# Exploring an antibody interface with a Pseudomonas phage tail assembly chaperone

The target, a phage tail assembly chaperone from Pseudomonas: MMNIALVQDNLVVGLAMGDSLGEPIPEGMPVAIGWRFEGGQFSESLSVPVPVDQLAALERDWRDAEVSSTEWLVTRHRDEQDLQRATTLSSEQFAEVLTYRQELRDWPQSPDFPDREHRPIAPAWIAKQSQ

The starting antibody Fv (each chain is numbered sequentially; H: marks heavy-chain residues, L: light-chain residues, and target residues have no prefix): VH: EVQLQESGPSLVKPSQTLSLTCSVTGDVVSALSLSWIRKFPGNKLEYMGYILFSGLTYYHPSLKSRISITRDTSKNQHYLQLSSVTTEDTATYYCANGALKYWGEGTLVTVSA VL: DIVLTQSPATLSVTPGDSVSLSCRASQSVYDSLHWYQQKSHESPRLLIKYASESLSGIPSRFSGSGSGTDFTLSINSVETEDFGMYFCQQRLSRPLTFGGGTKLEIK

Modelled complex:
């Protein structure tokens, strides 16, 4: 099994594992997205800023992961309501998580996107929840 | 570059509503998301809440029953209202953009009988 | 709420000294810790974002380090214009919180 770099226009745009489609990464080399691949060689691109399109794609990936990681809170609350049981979250907390998830959905439309310093900020109590 | 300026009364009586305006000039789009922060005597800072470009708001839990943050994008103004004030609300009030990089000059509001 | 504890509360130094200011979080904030300066009669100014990222227009004598719960703002060779309050701020989770501040004063 080997690590593979997906290369487009001499730029590493993805990382994968397997034996097909891509350039094999030499063992122990810390190739990352944004490195260059030229003449069969990987090199780190220092001093060259990551293009805005790539930053936007990475930031959408973050947003999608955050929406996905909070889904269970919504599902649990609605299941508890449907079973007519006491809910683990208060109605106020449930509204907070729904609002946070909407902030995440809106994030790519923001004038500040993709600057991570302007990301939607999670309610602190979310991290205390366990499944 | 964006400029922010707070305005409103410097003296408010207890039980009244404190109303402040933040006027935005320059790159107004960079302050569509806007925060309110206050600094108490003794140099303690409190993040009061914010409004996002979408209009969604967040309020500090200790203020939630008394605070309202709104805006008028046609005037490039944001508004803070804090109801039922007490002397403990005496502070310098700031508006700042969403990442707290650009700040207004601040306005001292004294709550006194 | 994530509590940020700054120490010392007051730091008296002579211009030219190098200093370190501490900010400790009650739980991990990863790298979501930011530093502000506030001089007398001025608004806060962002010095360092994300623990260690510098900003244009901020003198290179200011630097930040740390992650998780322990963070340091370093000022290499303090200048007279540097005296004032310094605050750390976390943006990991709501409510957003500031540290209690460190006063940097001459003496």

All structures and binding effects described here are computed, not measured.

## The CDR3 loops and CDR-H2

Trial 1 combines H:F53->Q with L:R94->G, and the calculation strongly disfavors the pair. In the starting design, the ring of H:F53 in CDR-H2 rests against D106, Q109, S110 and P111. L:R94 in CDR-L3 forms a salt bridge with E103, hydrogen bonds to the backbone of I121 and lies along I121, A122 and P123, while its own backbone bonds to that of A122 and A124.

Glutamine gives up the flat aromatic surface, and glycine removes the arginine side chain altogether. The variant cannot be placed reliably on the target, and either loss could be responsible. The starting design remains the running best.

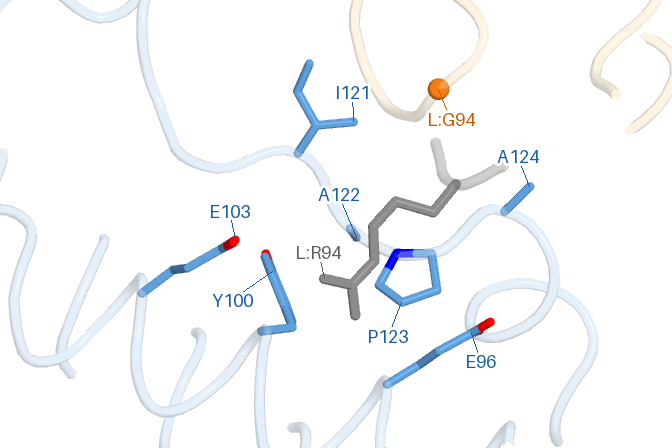
L:R94->G near E103 and I121 to A124, with the old side chain in gray, the new residue in orange and target residues in blue. Dashes in these pictures mark polar contacts in a single prediction; some don't hold up in repeat predictions, and the text doesn't count them.

In trial 2, the replacements are H:A99->V and L:L96->M. The modelled interface deteriorates. Both positions keep their partners: H:V99 in CDR-H3 touches E117 and H118, and L:M96 in CDR-L3 touches I121. Elsewhere, however, R116 loses its salt bridge with L:E53 and the hydrogen bond from L:Y50 to its backbone. The reshaped side chains may nudge this target loop out of register with the light chain. Neither is kept.

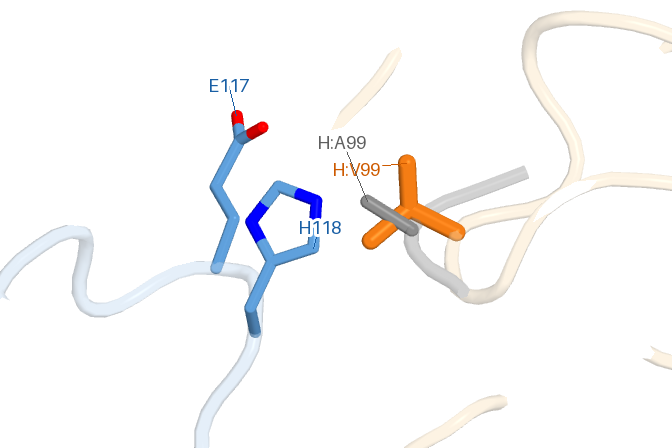
H:A99->V beside E117 and H118.

Trial 3 pairs H:F53->N with H:A99->K and is heavily disfavored, leaving no trustworthy binding geometry. Asparagine is small and polar, probably a poor substitute for a ring lying against P111. Lysine might seem a match for acidic E117, but it also puts a long chain where only a methyl group meets E117 and H118. The trial cannot separate these effects.

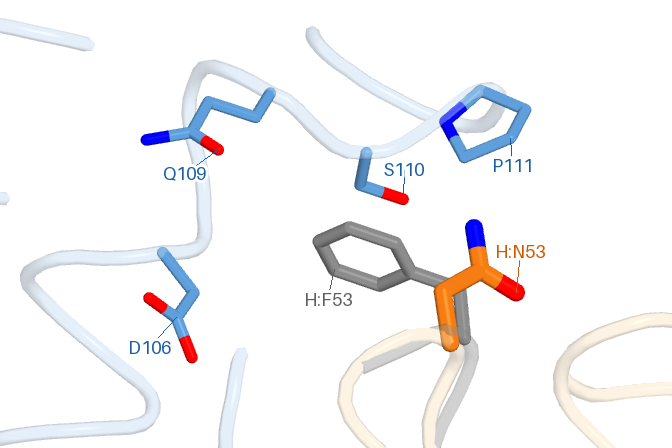
H:F53->N laid onto the earlier design's pose, with D106, Q109, S110 and P111.

With L:S93->V and L:R94->W in trial 4, the modelled interface deteriorates sharply, and the antibody's position becomes uncertain. Valine adds branching where serine touches A124. Tryptophan offers plenty of surface for the nonpolar stretch from I121 to P123, but it is rigid and cannot form arginine's salt bridge with E103. Bulk alone does not appear to satisfy this site.

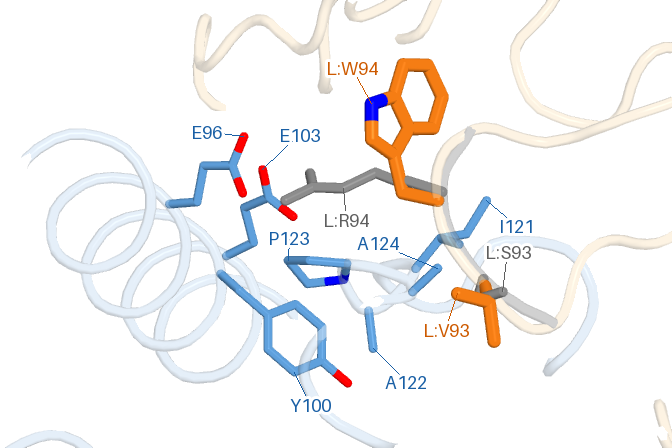
L:R94->W and L:S93->V superposed on the earlier pose, near E103 and I121 to A124.

## CDR-L1 and the contacts around E103

Trial 5 makes a single replacement, L:D31->Q, which is strongly disfavored by the calculation. The original aspartate in CDR-L1 forms a salt bridge with R116. Glutamine is longer and neutral, and with it no dependable complex emerges. Because nothing else changes, the result suggests that a short, negatively charged side chain matters here, even with L:E53 also available to pair with R116.

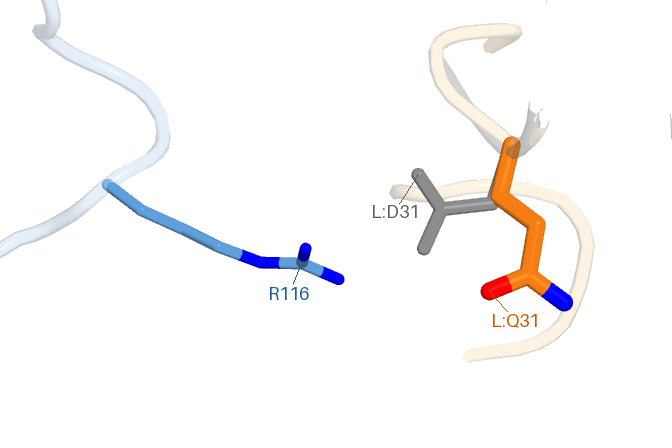
L:D31->Q laid onto the earlier pose, next to R116.

H:L52->I and H:L56->F come together in trial 6, and the modelled interface deteriorates severely. The two leucines lie on a target helix, H:L52 against E103 and H:L56 against T99, Q102 and E103. Even polar residues like these have carbon atoms that a leucine can cover. Both replacements remain hydrophobic, yet the variant finds no convincing placement, so side-chain shape probably matters at one or both positions.

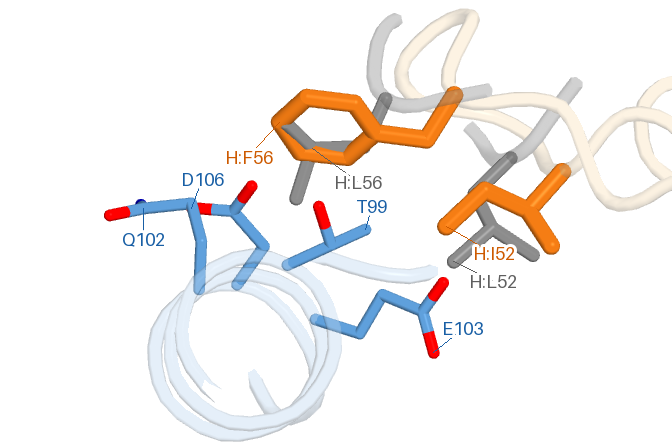
H:L56->F and H:L52->I with T99, Q102, E103 and D106.

Trial 7 introduces L:S93->T and L:R94->N, a pair the calculation disfavors by a wide margin. Threonine touches A124 as serine does. Asparagine keeps the backbone-to-backbone bonds with A122 and A124 and still meets I121. Gone are the E103 salt bridge, the hydrogen bond to the I121 backbone and the packing along A122 and P123. That points to arginine's reach and charge, although threonine could share the blame.

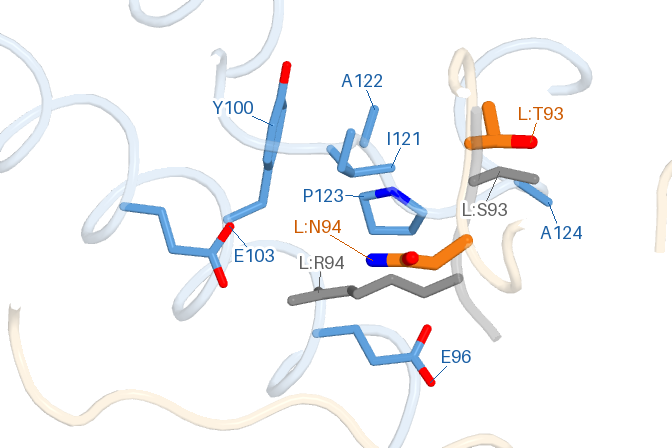
L:R94->N and L:S93->T near E103 and I121 to A124.

Trial 8 tests L:Y30->E, and the modelled interface improves. Neither tyrosine nor glutamate has a lasting contact with the target here, and the hydrogen bond from L:R91 to the E117 backbone is lost, so the contacts do not explain the gain. One possibility is that extra negative charge beside L:D31 suits the region around R116. This variant becomes the running best, and L:E30 is carried forward.

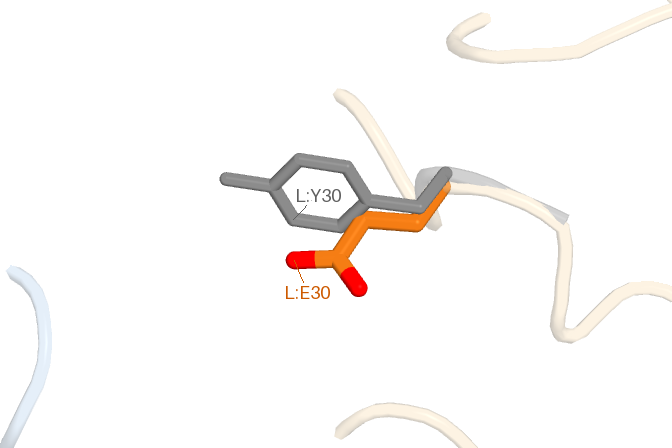
L:Y30->E, with no target residue close enough to draw.

## CDR-L3 along I121 to P123

In trial 9, L:L96->R is strongly disfavored relative to the new running best. Arginine still touches I121, and L:K49 even gains packing against E117. The likely cost is chemical: leucine gives I121 a hydrophobic partner, whereas arginine brings a charge that isoleucine cannot balance. A contact can survive without remaining favorable.

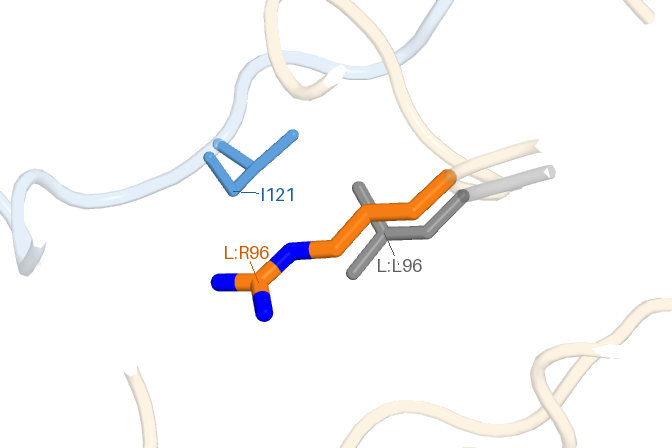
L:L96->R beside I121.

Trial 10 makes the replacement L:R94->K. The modelled interface deteriorates. Lysine preserves the E103 salt bridge, the hydrogen bonds to the target backbone and the I121 contact, and H:Y50 gains a hydrogen bond to E103. What disappears is the packing against A122 and P123. Positive charge seems to be only part of arginine's job, with its broad, flat tip perhaps providing a fit that lysine cannot. Arginine stays.

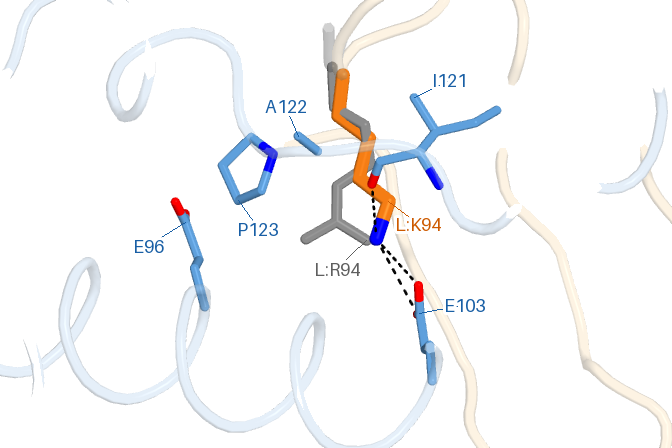
L:R94->K with E96, E103, I121, A122 and P123.

## The heavy-chain loops

H:L56->A, in trial 11, is disfavored by the calculation. In the running best this leucine leans on Q102 and E103, while alanine makes no consistent contact with the target. The simplest reading is that the position needs enough length to reach the helix.

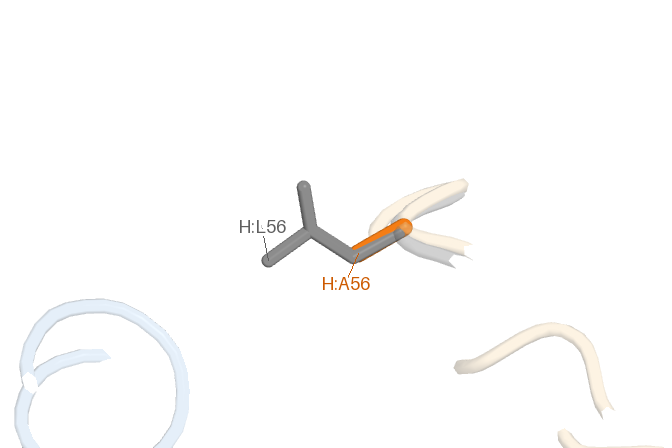
H:L56->A with the old binder laid onto the new pose and no target residue near enough to show.

Trial 12 combines H:L52->H and H:F53->H, and the modelled interface deteriorates greatly. The leucine against E103 and the phenylalanine against D106 and Q109 to P111 both give way to polar rings, and no reliable bound arrangement results. These sites may prefer nonpolar cover despite their acidic residues, though neither histidine is tested alone.

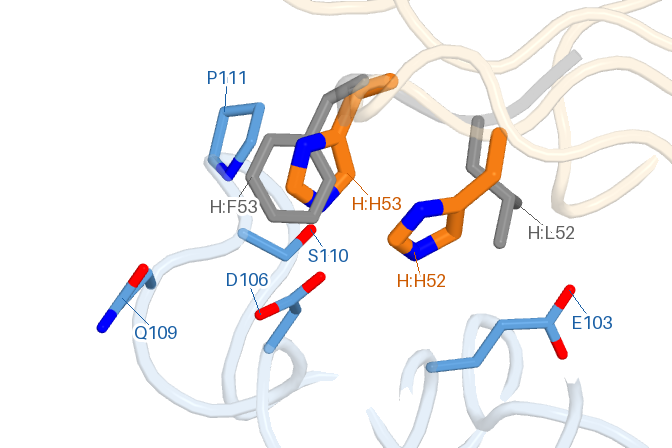
H:F53->H and H:L52->H with E103, D106 and Q109 to P111.

With H:V28->T in trial 13, the modelled interface is essentially unchanged. Threonine has nearly the shape of valine, with a hydroxyl in place of a methyl group, and neither residue engages the target persistently. That may be why the added polarity makes little difference. The running best keeps valine.

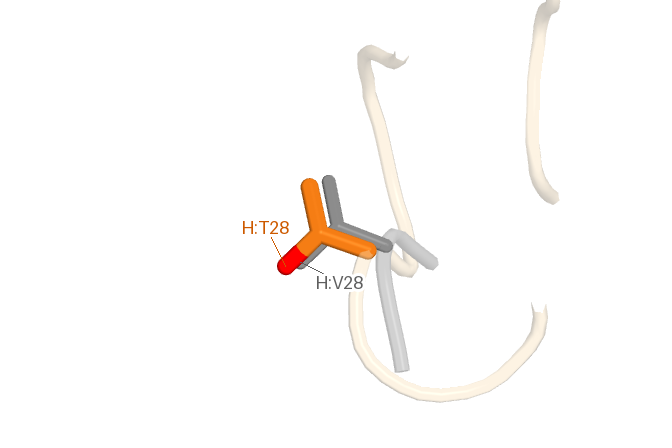
H:V28->T with the old binder superposed on the new pose and no target residue within drawing range.

Trial 14 joins H:F53->L to H:G98->E. The calculation strongly disfavors the combination and cannot settle on how it would bind. Leucine keeps the hydrophobic character of H:F53 but loses its flat face. H:G98 only grazes H118, and a glutamate there could crowd the loop or repel nearby E117. Either replacement might account for the result, and both are dropped.

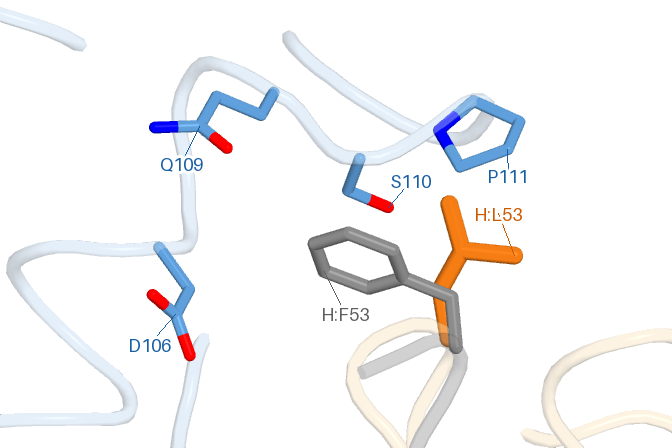
H:F53->L laid onto the earlier pose, with D106, Q109, S110 and P111.

## Around A124, H118 and I121

In trial 15, L:S93->F is neither favored nor disfavored to any clear degree. Serine touches only A124, while phenylalanine also reaches A122 and A127. There is evidently room for a large side chain, but the wider contact brings no predicted benefit, and it is not carried forward.

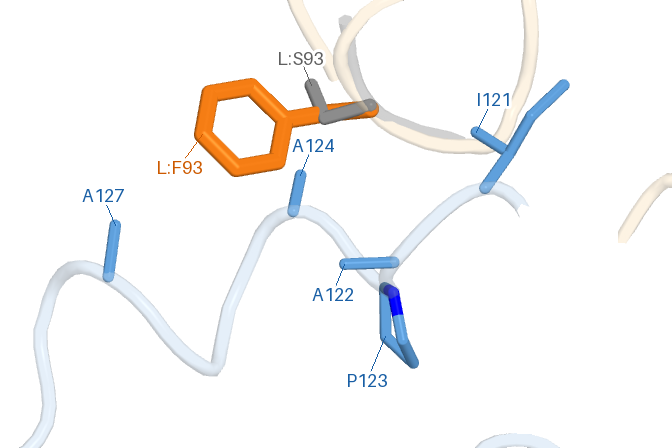
L:S93->F near I121 to A124 and A127.

Trial 16 pairs H:N97->T with L:S93->A and is favored by the calculation. H:N97 only brushes H118, and threonine has no sustained target contact. L:A93 keeps serine's contact with A124. A methyl group may suit that nonpolar neighbor, or threonine may help shape CDR-H3, but the contacts offer no clear explanation and neither replacement is isolated. Both join L:E30 in the running best.

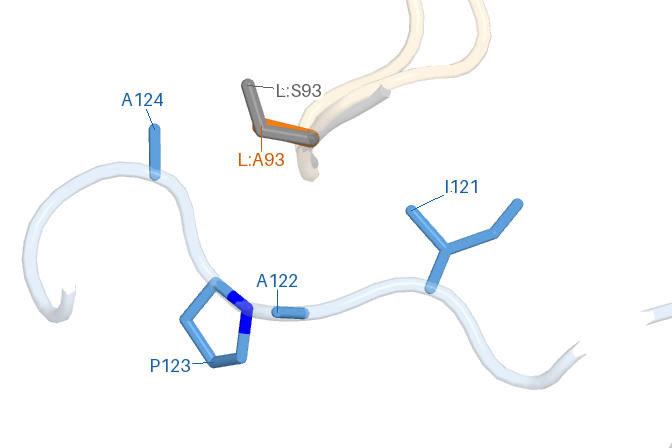
L:S93->A with I121, A122, P123 and A124.

Trial 17 makes the replacement H:Y50->M, and the modelled interface deteriorates sharply. The tyrosine has only glancing contact with E103 and I121, and methionine holds neither. Meanwhile, L:R94 loses its packing against A122 and P123. This suggests that the heavy-chain ring braces the light-chain arginine, giving it more importance than its own target contacts imply. Tyrosine stays.

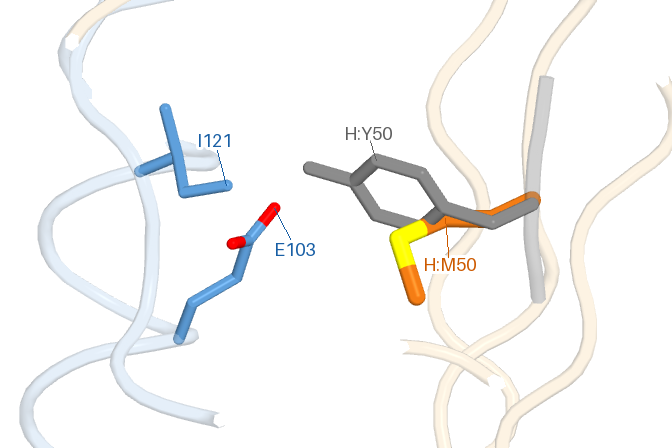
H:Y50->M beside E103 and I121.

## The interface as a whole

The best design overall carries L:Y30->E, H:N97->T and L:S93->A. The calculation strongly favors it over the start and predicts its interface with confidence.

Its sequence is: VH: EVQLQESGPSLVKPSQTLSLTCSVTGDVVSALSLSWIRKFPGNKLEYMGYILFSGLTYYHPSLKSRISITRDTSKNQHYLQLSSVTTEDTATYYCATGALKYWGEGTLVTVSA VL: DIVLTQSPATLSVTPGDSVSLSCRASQSVEDSLHWYQQKSHESPRLLIKYASESLSGIPSRFSGSGSGTDFTLSINSVETEDFGMYFCQQRLARPLTFGGGTKLEIK

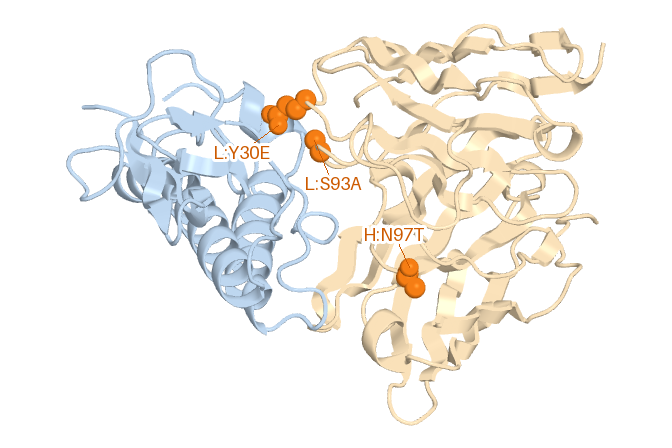
The whole final complex, with the target in pale blue, the binder in pale orange and side chains that differ from the start as orange spheres.

Against this target, the predictions favor an arginine at L:94 that links E103 to the stretch from I121 to A124, apparently supported by H:Y50. Even lysine falls short. Around R116 and E117, they favor complementary charges, most clearly L:D31. L:E53, L:K49 and the aromatic L:Y50 also hold that loop in the model, though none is varied.

Elsewhere the predictions favor well-fitted nonpolar side chains: leucine at L:96 against I121, and leucine at H:56 against the helix. Keeping H:L52, the aromatic H:F53 and the small H:G98 and H:A99 also looks preferable, although that evidence comes only from paired replacements.

The changes to avoid, on these predictions, are neutralizing L:D31, putting a positive charge at L:96, shortening H:L56, and disturbing L:R94 or H:Y50. The computed gains come from leaving those residues intact and adjusting their surroundings, with glutamate at L:30 and, together, threonine at H:97 and alanine at L:93.